# Designing a minibinder for a pyridoxamine 5'-phosphate oxidase family protein

The target is a pyridoxamine 5'-phosphate oxidase family protein from Parenemella sanctibonifatiensis.

Target sequence: MSQTHTRAEESGRFEQLPADECWLLLEQSAVARLAYVLAGRLELLPVTFRTYEGDGVRGLVFRTAASTRLAGLVEPTDAVVELDELDPDTATGWSVVARVRTGPAPDGVELPQPWAPGQRDVCIGLQVTSISGRIVSAPQQS

Starting binder sequence: SKKEKIEALIRILERELELAGIDFSSPEFQAAVDKFKNAAQNYEGFKKAIEGLKKAGLSDDERKKVGSIASSFLKKLLRAL

A model of the two together, with the target as the first chain:
């Protein structure tokens, strides 16, 4: 059959996810990476989170200790959230990226359960301003 | 609703399988997908249905991909219950 496809045309494949599917994947997940700039320095680290929706707004919330640099995100700034499940053995998976505006967590939202006792009483809200996602796969060898 | 979320997760799973190059034109595989969609919505039901997908006339490479992709969604399917 058509076994003559060139390797140059197999650079990988992807399919975009509609926004509602991106949200479903976030709702069924617990940890994401948060990227932001503080005092001119780019930061990236994992946060445990829950999604929220209310009053026409959707976002994420997480908790941190008042002593952390993350606690400064109560002051509004732009940031990016990324979450993925990529399997290097099969070279397949999905990723979701959300652009957010930080600030205090909205009142009444369900907060993630703290994993250890301690003072994680600063609650940060991440209001999503745009969201996109994709399913990816590397070219199949056959 | 739980049912709608599970159905949407299964659709995402199907699209990942299709993008990975799994041949959905095979009647044997299509029947396995239909059985997966109708599986009992519990751990044993989803686990059995994933094994059915893997047995549906796939190459060794395809079987590995189906197994990995479907297993990554198993946790999300269970959380949606």
């Amino acid at each position: 059959m058509s076994q003559t496809h060139t390797r140059a045309e197999e650079s990988g494949r992807f399919e975009q996810l509609p926004a509602d599917e991106c949200w479903l994947l976030l709702e069924q997940s617990a940890v994401a990476r948060l990227a932001y700039v503080l005092a001119g320095r780019l930061e990236l680290l994992p946060v445990t989170f829950r999604t929220y929706e209310g009053d026409g707004v959707r976002g994420l919330v997480f908790r941190t200790a008042a002593s952390t640099r993350l606690a400064g995100l109560v002051e509004p700034t732009d940031a990016v959230v990324e979450l993925d499940e990529l399997d290097p053995d099969t070279a397949t998976g999905w990723s979701v990226v959300a652009r957010v505006r930080t600030g205090p967590a909205p009142d009444g939202v369900e907060l993630p359960q703290p994993w250890a006792p301690g003072q994680r009483d600063v609650c940060i809200g991440l209001q999503v301003t745009s969201i996109s996602g994709r399913i990816v796969s590397a070219p199949q060898q056959s | 609703s739980k049912k709608e979320k599970i159905e949407a997760l299964i659709r995402i799973l199907e699209r990942e399988l299709e993008l990975a190059g799994i041949d959905f034109s095979s009647p044997e595989f299509q029947a396995a997908v239909d059985k997966f969609k109708n599986a009992a919505q519990n751990y044993e039901g989803f686990k059995k249905a994933i094994e059915g997908l893997k047995k549906a006339g796939l190459s060794d490479d395809e079987r590995k991909k189906v197994g990995s992709i479907a297993s990554s969604f198993l946790k999300k399917l269970l959380r949606a219950l």

All structures and binding effects described here come from prediction rather than experiment.

## Helix 1 and the adjoining loop

The first mutant carries E16→Q in the binder's helix 1, and its predicted affinity is higher. The starting design has no reliable binding pose, whereas Q16 hydrogen-bonds to target T92 and rests against T92, G93 and I135. A neutral amide is probably easier to bury here than a carboxylate. This mutant becomes the baseline, the best design so far, on which further mutations are made.

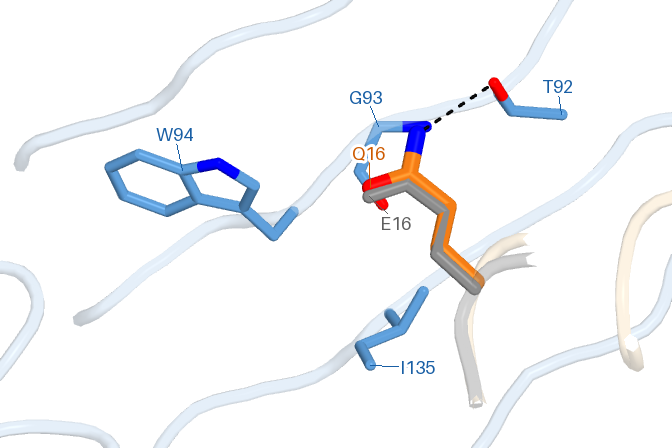
E16→Q near target T92, G93 and I135, with the old side chain gray, the new one orange and target residues blue. In every panel, a dashed line is a polar contact in that particular model; the text follows the consensus of the predictions, so the two can differ.

Combining K5→Q, I12→S and L19→I is predicted to impair binding severely. In the baseline, K5 pairs with target E27, I12 touches target E21 and L25, and L19 covers target R13, F14 and I135. The mutant cannot be placed reliably, and the blame cannot be divided among its mutations.

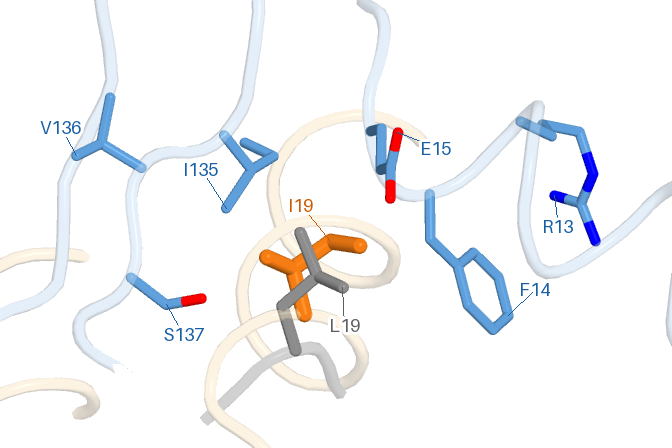
L19→I beside target R13, F14 and I135.

L19→E alone is strongly disfavored by the calculation. Again no dependable pose emerges, plausibly because a charged group is costly to bury against target F14 and I135.

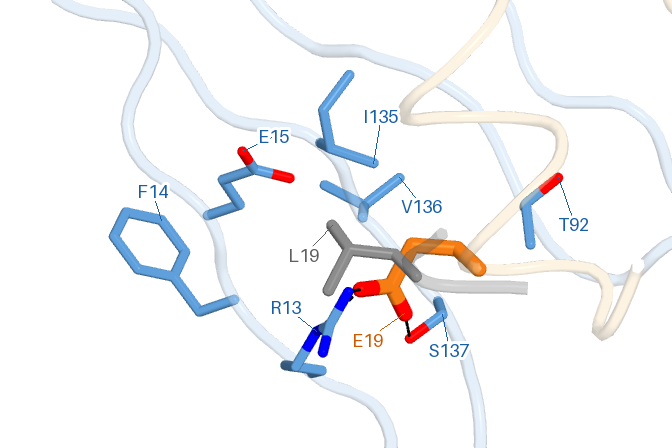
L19→E with target R13, F14, E15 and I135.

G21→Y, in the loop after helix 1, is expected to reduce affinity. The glycine has no lasting target contact, yet the mutant's pose becomes uncertain. The loop may need glycine's backbone freedom or small size.

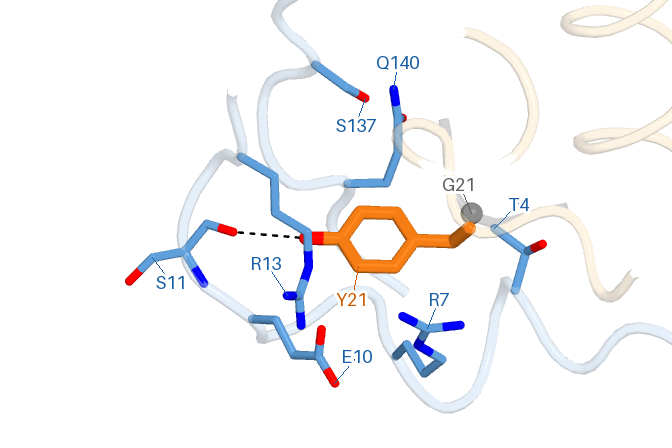
G21→Y near target R13, S137 and Q140.

## The two contact helices

With A8→S in helix 1 and S68→R in helix 4, the modelled interaction gets much stronger. Position 8 only grazes target L24 before and after. Position 68 trades a hydrogen bond to target D87 for salt bridges with D87 and D89, and packs against D89 and T90. A long cation suits this acidic patch and is the likelier cause, although neither mutation is tested alone. Both enter the baseline.

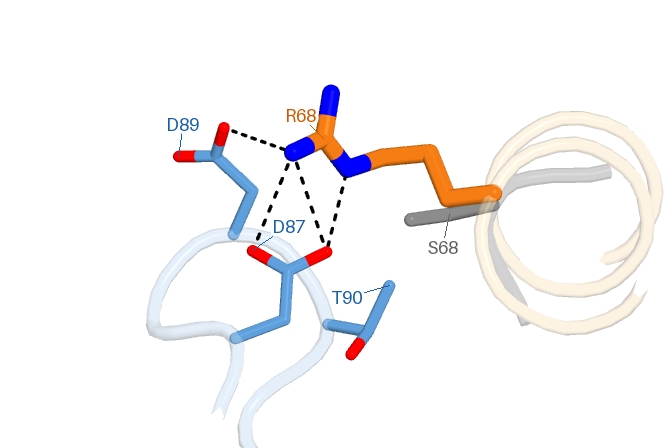
S68→R with target D87, D89 and T90.

K5→R leaves predicted affinity about the same. Arginine still lies against target L24 but drops the salt bridge to E27, suggesting that this pairing contributes little. The baseline keeps lysine.

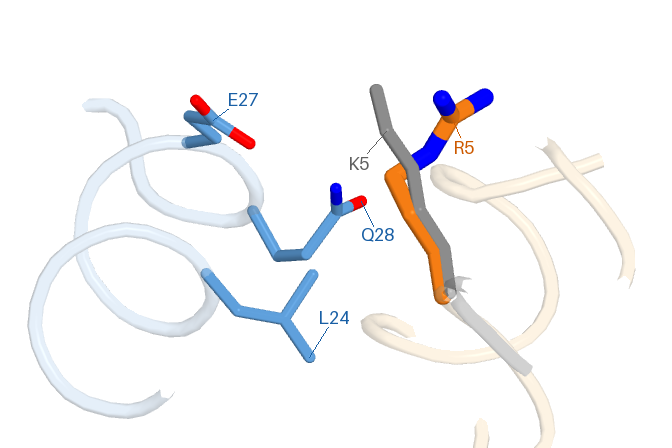
K5→R beside target L24, E27 and Q28.

R79→L, near the end of helix 4, is also essentially neutral in the calculation. Leucine gives up the hydrogen bond to the backbone of target Q28, and binder K76 and A80 lose their contacts with Q28 too. A new salt bridge from binder R11 to target E21 may compensate. The mutation is not retained.

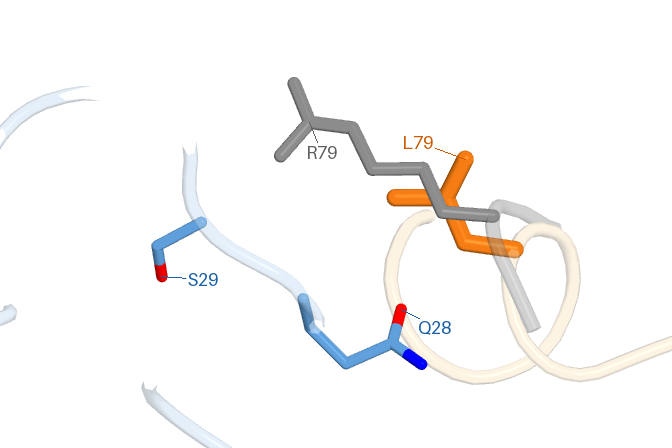
R79→L next to target Q28 and S29.

The helix 1 mutations E14→I, R15→I and L19→F are together expected to enhance affinity. Position 14 makes no stable contact in either form. I15 replaces salt bridges to target E15 and E21 with packing on E15 and I135, while binder R11 pairs with E21. F19 keeps leucine's contacts with target R13, F14 and I135 through S137, adds E15, and hydrogen-bonds through its backbone to target Q140. Broader nonpolar coverage of these target strands is a plausible explanation. All three mutations join the baseline.

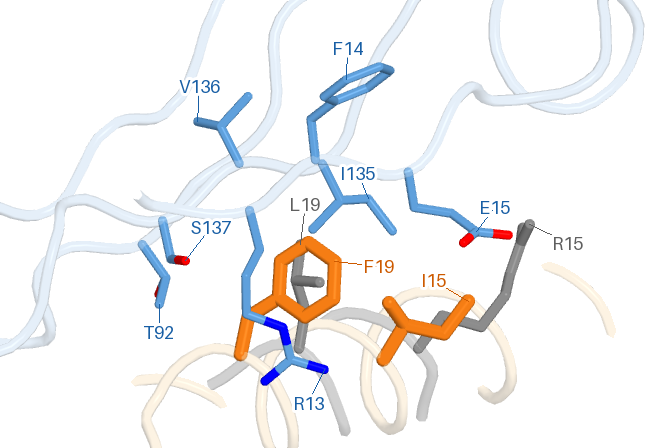
L19→F and R15→I against target R13, F14, E15 and I135.

Pairing Q41→G with S72→K makes little difference to predicted binding. Loop position 41 stays off the target. K72, in helix 4, forms a salt bridge with target D87 where serine merely brushed E85, but binder F19 loses its bond to target Q140. Since R68 already engages D87, another cation may add little. The baseline stands.

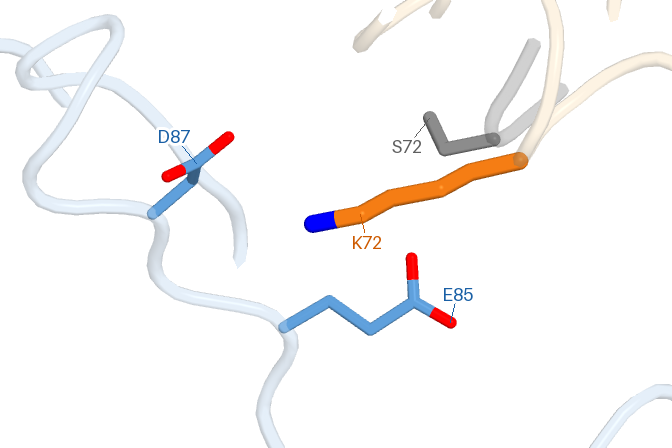
S72→K near target E85 and D87.

For G57→D, F73→W and R79→K together, predicted affinity is far lower, and the pose is no longer trustworthy. Originally, loop residue G57 has no steady contact, F73 skims target W94, and R79 bonds to target Q28. Because position 79 tolerates leucine, suspicion falls on the altered loop or the bulkier tryptophan, though neither is isolated.

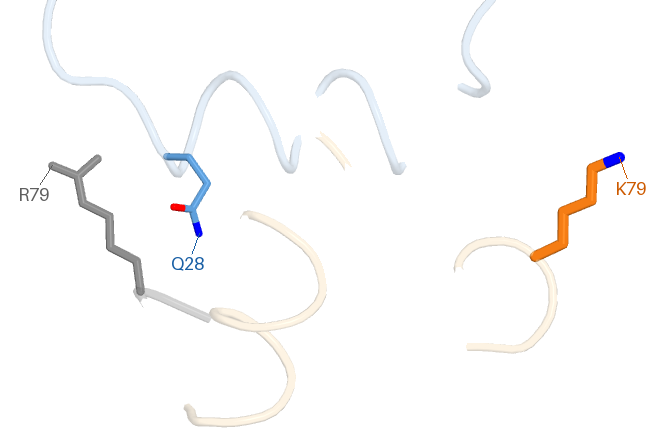
R79→K beside target Q28, with the mutant overlaid on the baseline pose.

The calculation heavily disfavors the combination of I12→R, E18→R and R68→I, which yields no convincing pose. It puts a charge where I12 packs on target L17, E21, L25 and I135. It also removes the salt bridges from E18 to target R13 and from R68 to target D87 and D89. Any of these changes could be responsible.

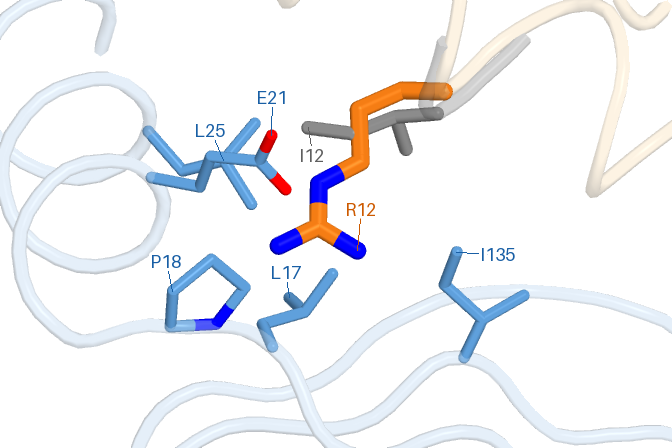
I12→R among target L17, E21, L25 and I135, with the mutant overlaid on the baseline pose.

## The scaffold behind the interface

G52→K, in helix 3, is predicted to impair binding. Neither residue holds a contact with the target, so the contacts do not explain the loss.

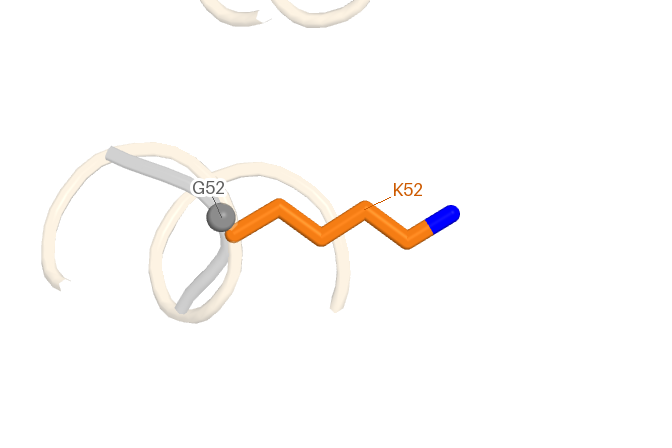
G52→K, with no target residue close enough to draw.

L77→M, in helix 4, leaves the modelled interaction roughly unchanged. Both hydrophobic side chains stay clear of the target, and a new hydrogen bond from binder S72 to target E85 brings no evident benefit. Leucine remains.

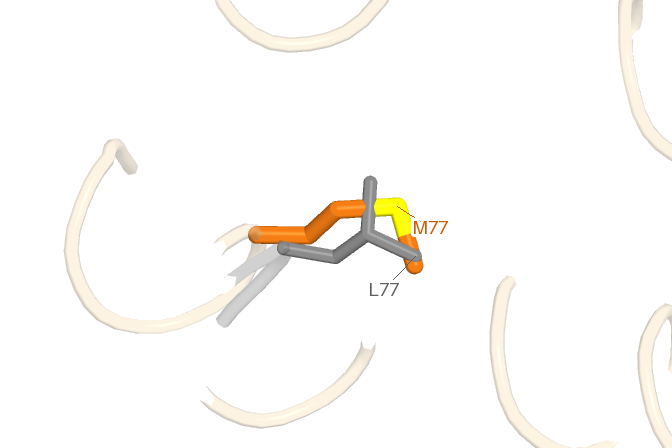
L77→M, with no target residue in drawing range.

## The target's strands and acidic patch

Predicted affinity is lower with Q16→L. Leucine still packs on target T92, G93 and I135 but cannot hydrogen-bond to T92. The contacts of binder F19 with target Q140 and binder K76 with target W94 also disappear. The site seems to prefer a side chain that is polar but neutral.

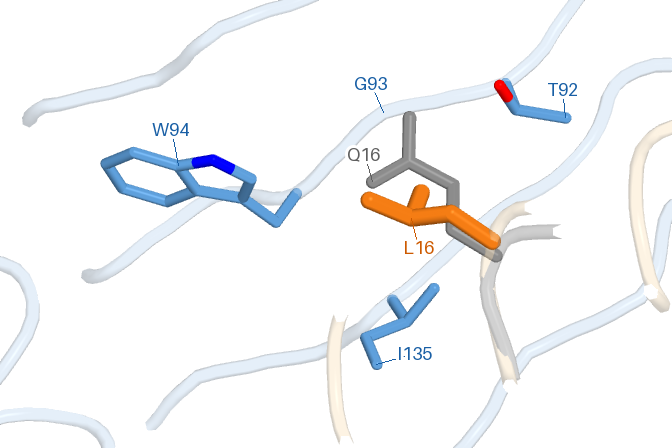
Q16→L against target T92, G93, W94 and I135.

F19→I makes the modelled interaction weaker. Isoleucine touches the same strand residues, with its backbone bonding to target S137 instead of Q140. However, binder Q16 loses its bond to target T92, and binder E18 its salt bridge to target R13. The smaller, branched side chain may seat the helix differently. This single mutation supports a role for phenylalanine itself.

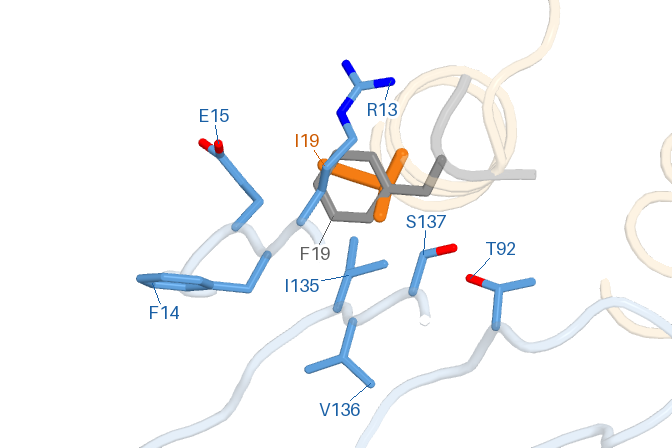
F19→I over target R13, F14, E15 and I135 through S137.

Together, I15→R, Q16→R and R68→S are expected to reduce affinity sharply. R15 regains salt bridges to target E15 and E21, while binder R11 loses its own to E21. R16 keeps the bond to target T92, but neither arginine packs on target I135. S68 offers only a hydrogen bond to target D87. The restored salt bridges apparently cannot offset the other changes.

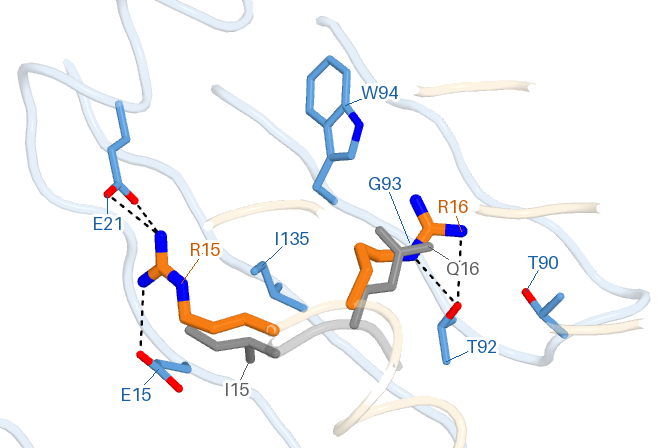
Q16→R and I15→R with target E15, E21, T92 and I135.

G21→Y combined with R68→K gives a much lower predicted affinity and no reliable pose. G21 only brushes target Q140 in the baseline, while R68 bridges target D87 and D89. Lysine preserves the charge but lacks arginine's broad hydrogen-bonding group. Tyrosine at 21 is already disfavored alone, so the lysine's share is uncertain.

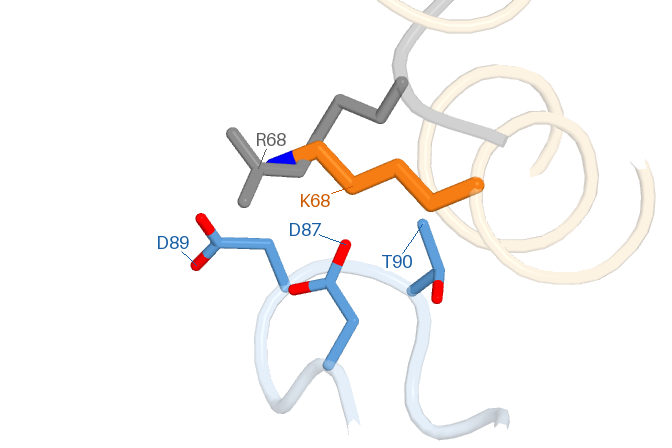
R68→K near target D87, D89 and T90, with the mutant overlaid on the baseline pose.

With I12→L, E18→R and F19→R, the modelled interaction gets far weaker. L12 keeps target E21 and L25 but loses L17 and I135. R18 no longer pairs with target R13, whose charge it now shares. R19 bonds to target E15 and the backbone of G12, yet abandons R13, F14, V136 and S137. The new polar contacts seem a poor exchange for the lost packing.

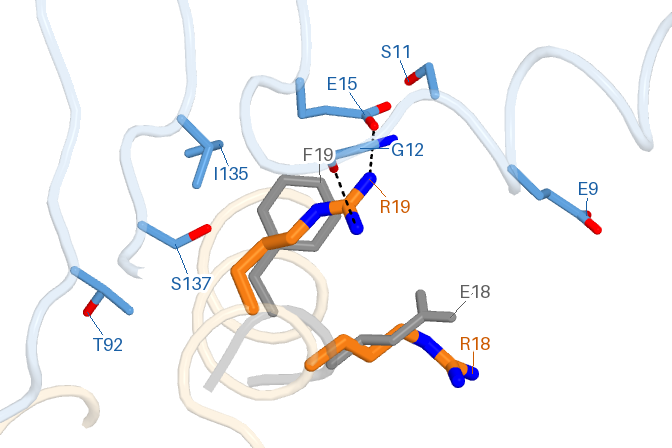
F19→R and E18→R near target G12, E15 and I135.

The set I15→L, F19→H and A20→E is predicted to impair binding greatly, leaving the pose unresolved. It reshapes the side chain on target E15 and I135, makes the ring over target F14 more polar, and adds a charge where alanine grazes target T90, T92 and Q140. Their separate effects are unknown.

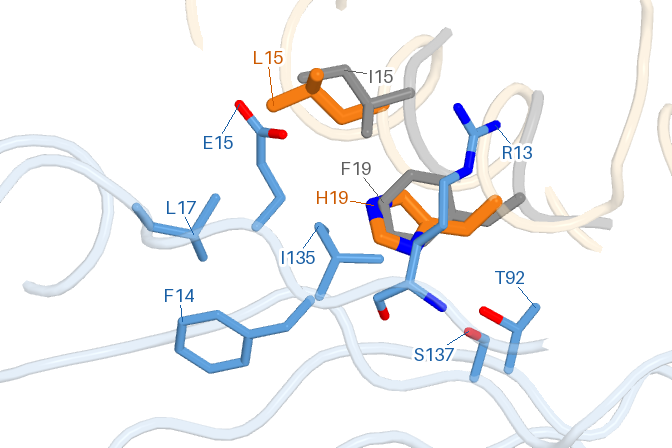
F19→H and I15→L beside target F14, E15 and I135.

## What the target asks of a binder

The best design carries A8→S, E14→I, R15→I, E16→Q, L19→F and S68→R. It has a confidently modelled interface and a far higher predicted affinity than the starting design.

Final binder sequence: SKKEKIESLIRILIIQLEFAGIDFSSPEFQAAVDKFKNAAQNYEGFKKAIEGLKKAGLSDDERKKVGRIASSFLKKLLRAL

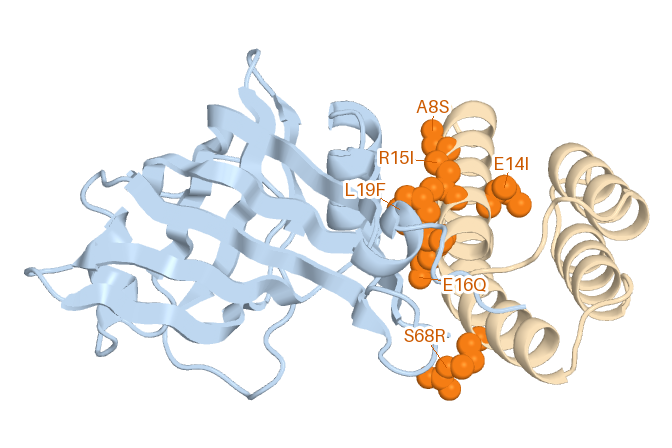
The final complex, with the target pale blue, the binder pale orange and side chains that differ from the start shown as orange spheres.

The predictions favor a helix 1 that presents a largely nonpolar face around target I135. Phenylalanine at 19 covers the strands near target F14, and glutamine at 16 combines packing with a hydrogen bond to target T92. Isoleucines at 12 and 15 complete the face, though they are tested only alongside other mutations. At its edge, binder R11 pairs with target E15 and E21, and binder E18 with target R13.

On helix 4, the calculations point to arginine at 68, facing target D87 and D89. Binder K76 also packs on target L25, Q28 and W94 and pairs with E85, but its importance is untested. Positions 5, 77 and 79 tolerate the single substitutions tried.

The predictions argue against charged side chains at 16 and 19, leucine at 16, isoleucine at 19, and replacing the glycines at 21 and 52 with large residues. Extra salt bridges do not reliably raise predicted affinity, especially when they come at the cost of packing around target I135.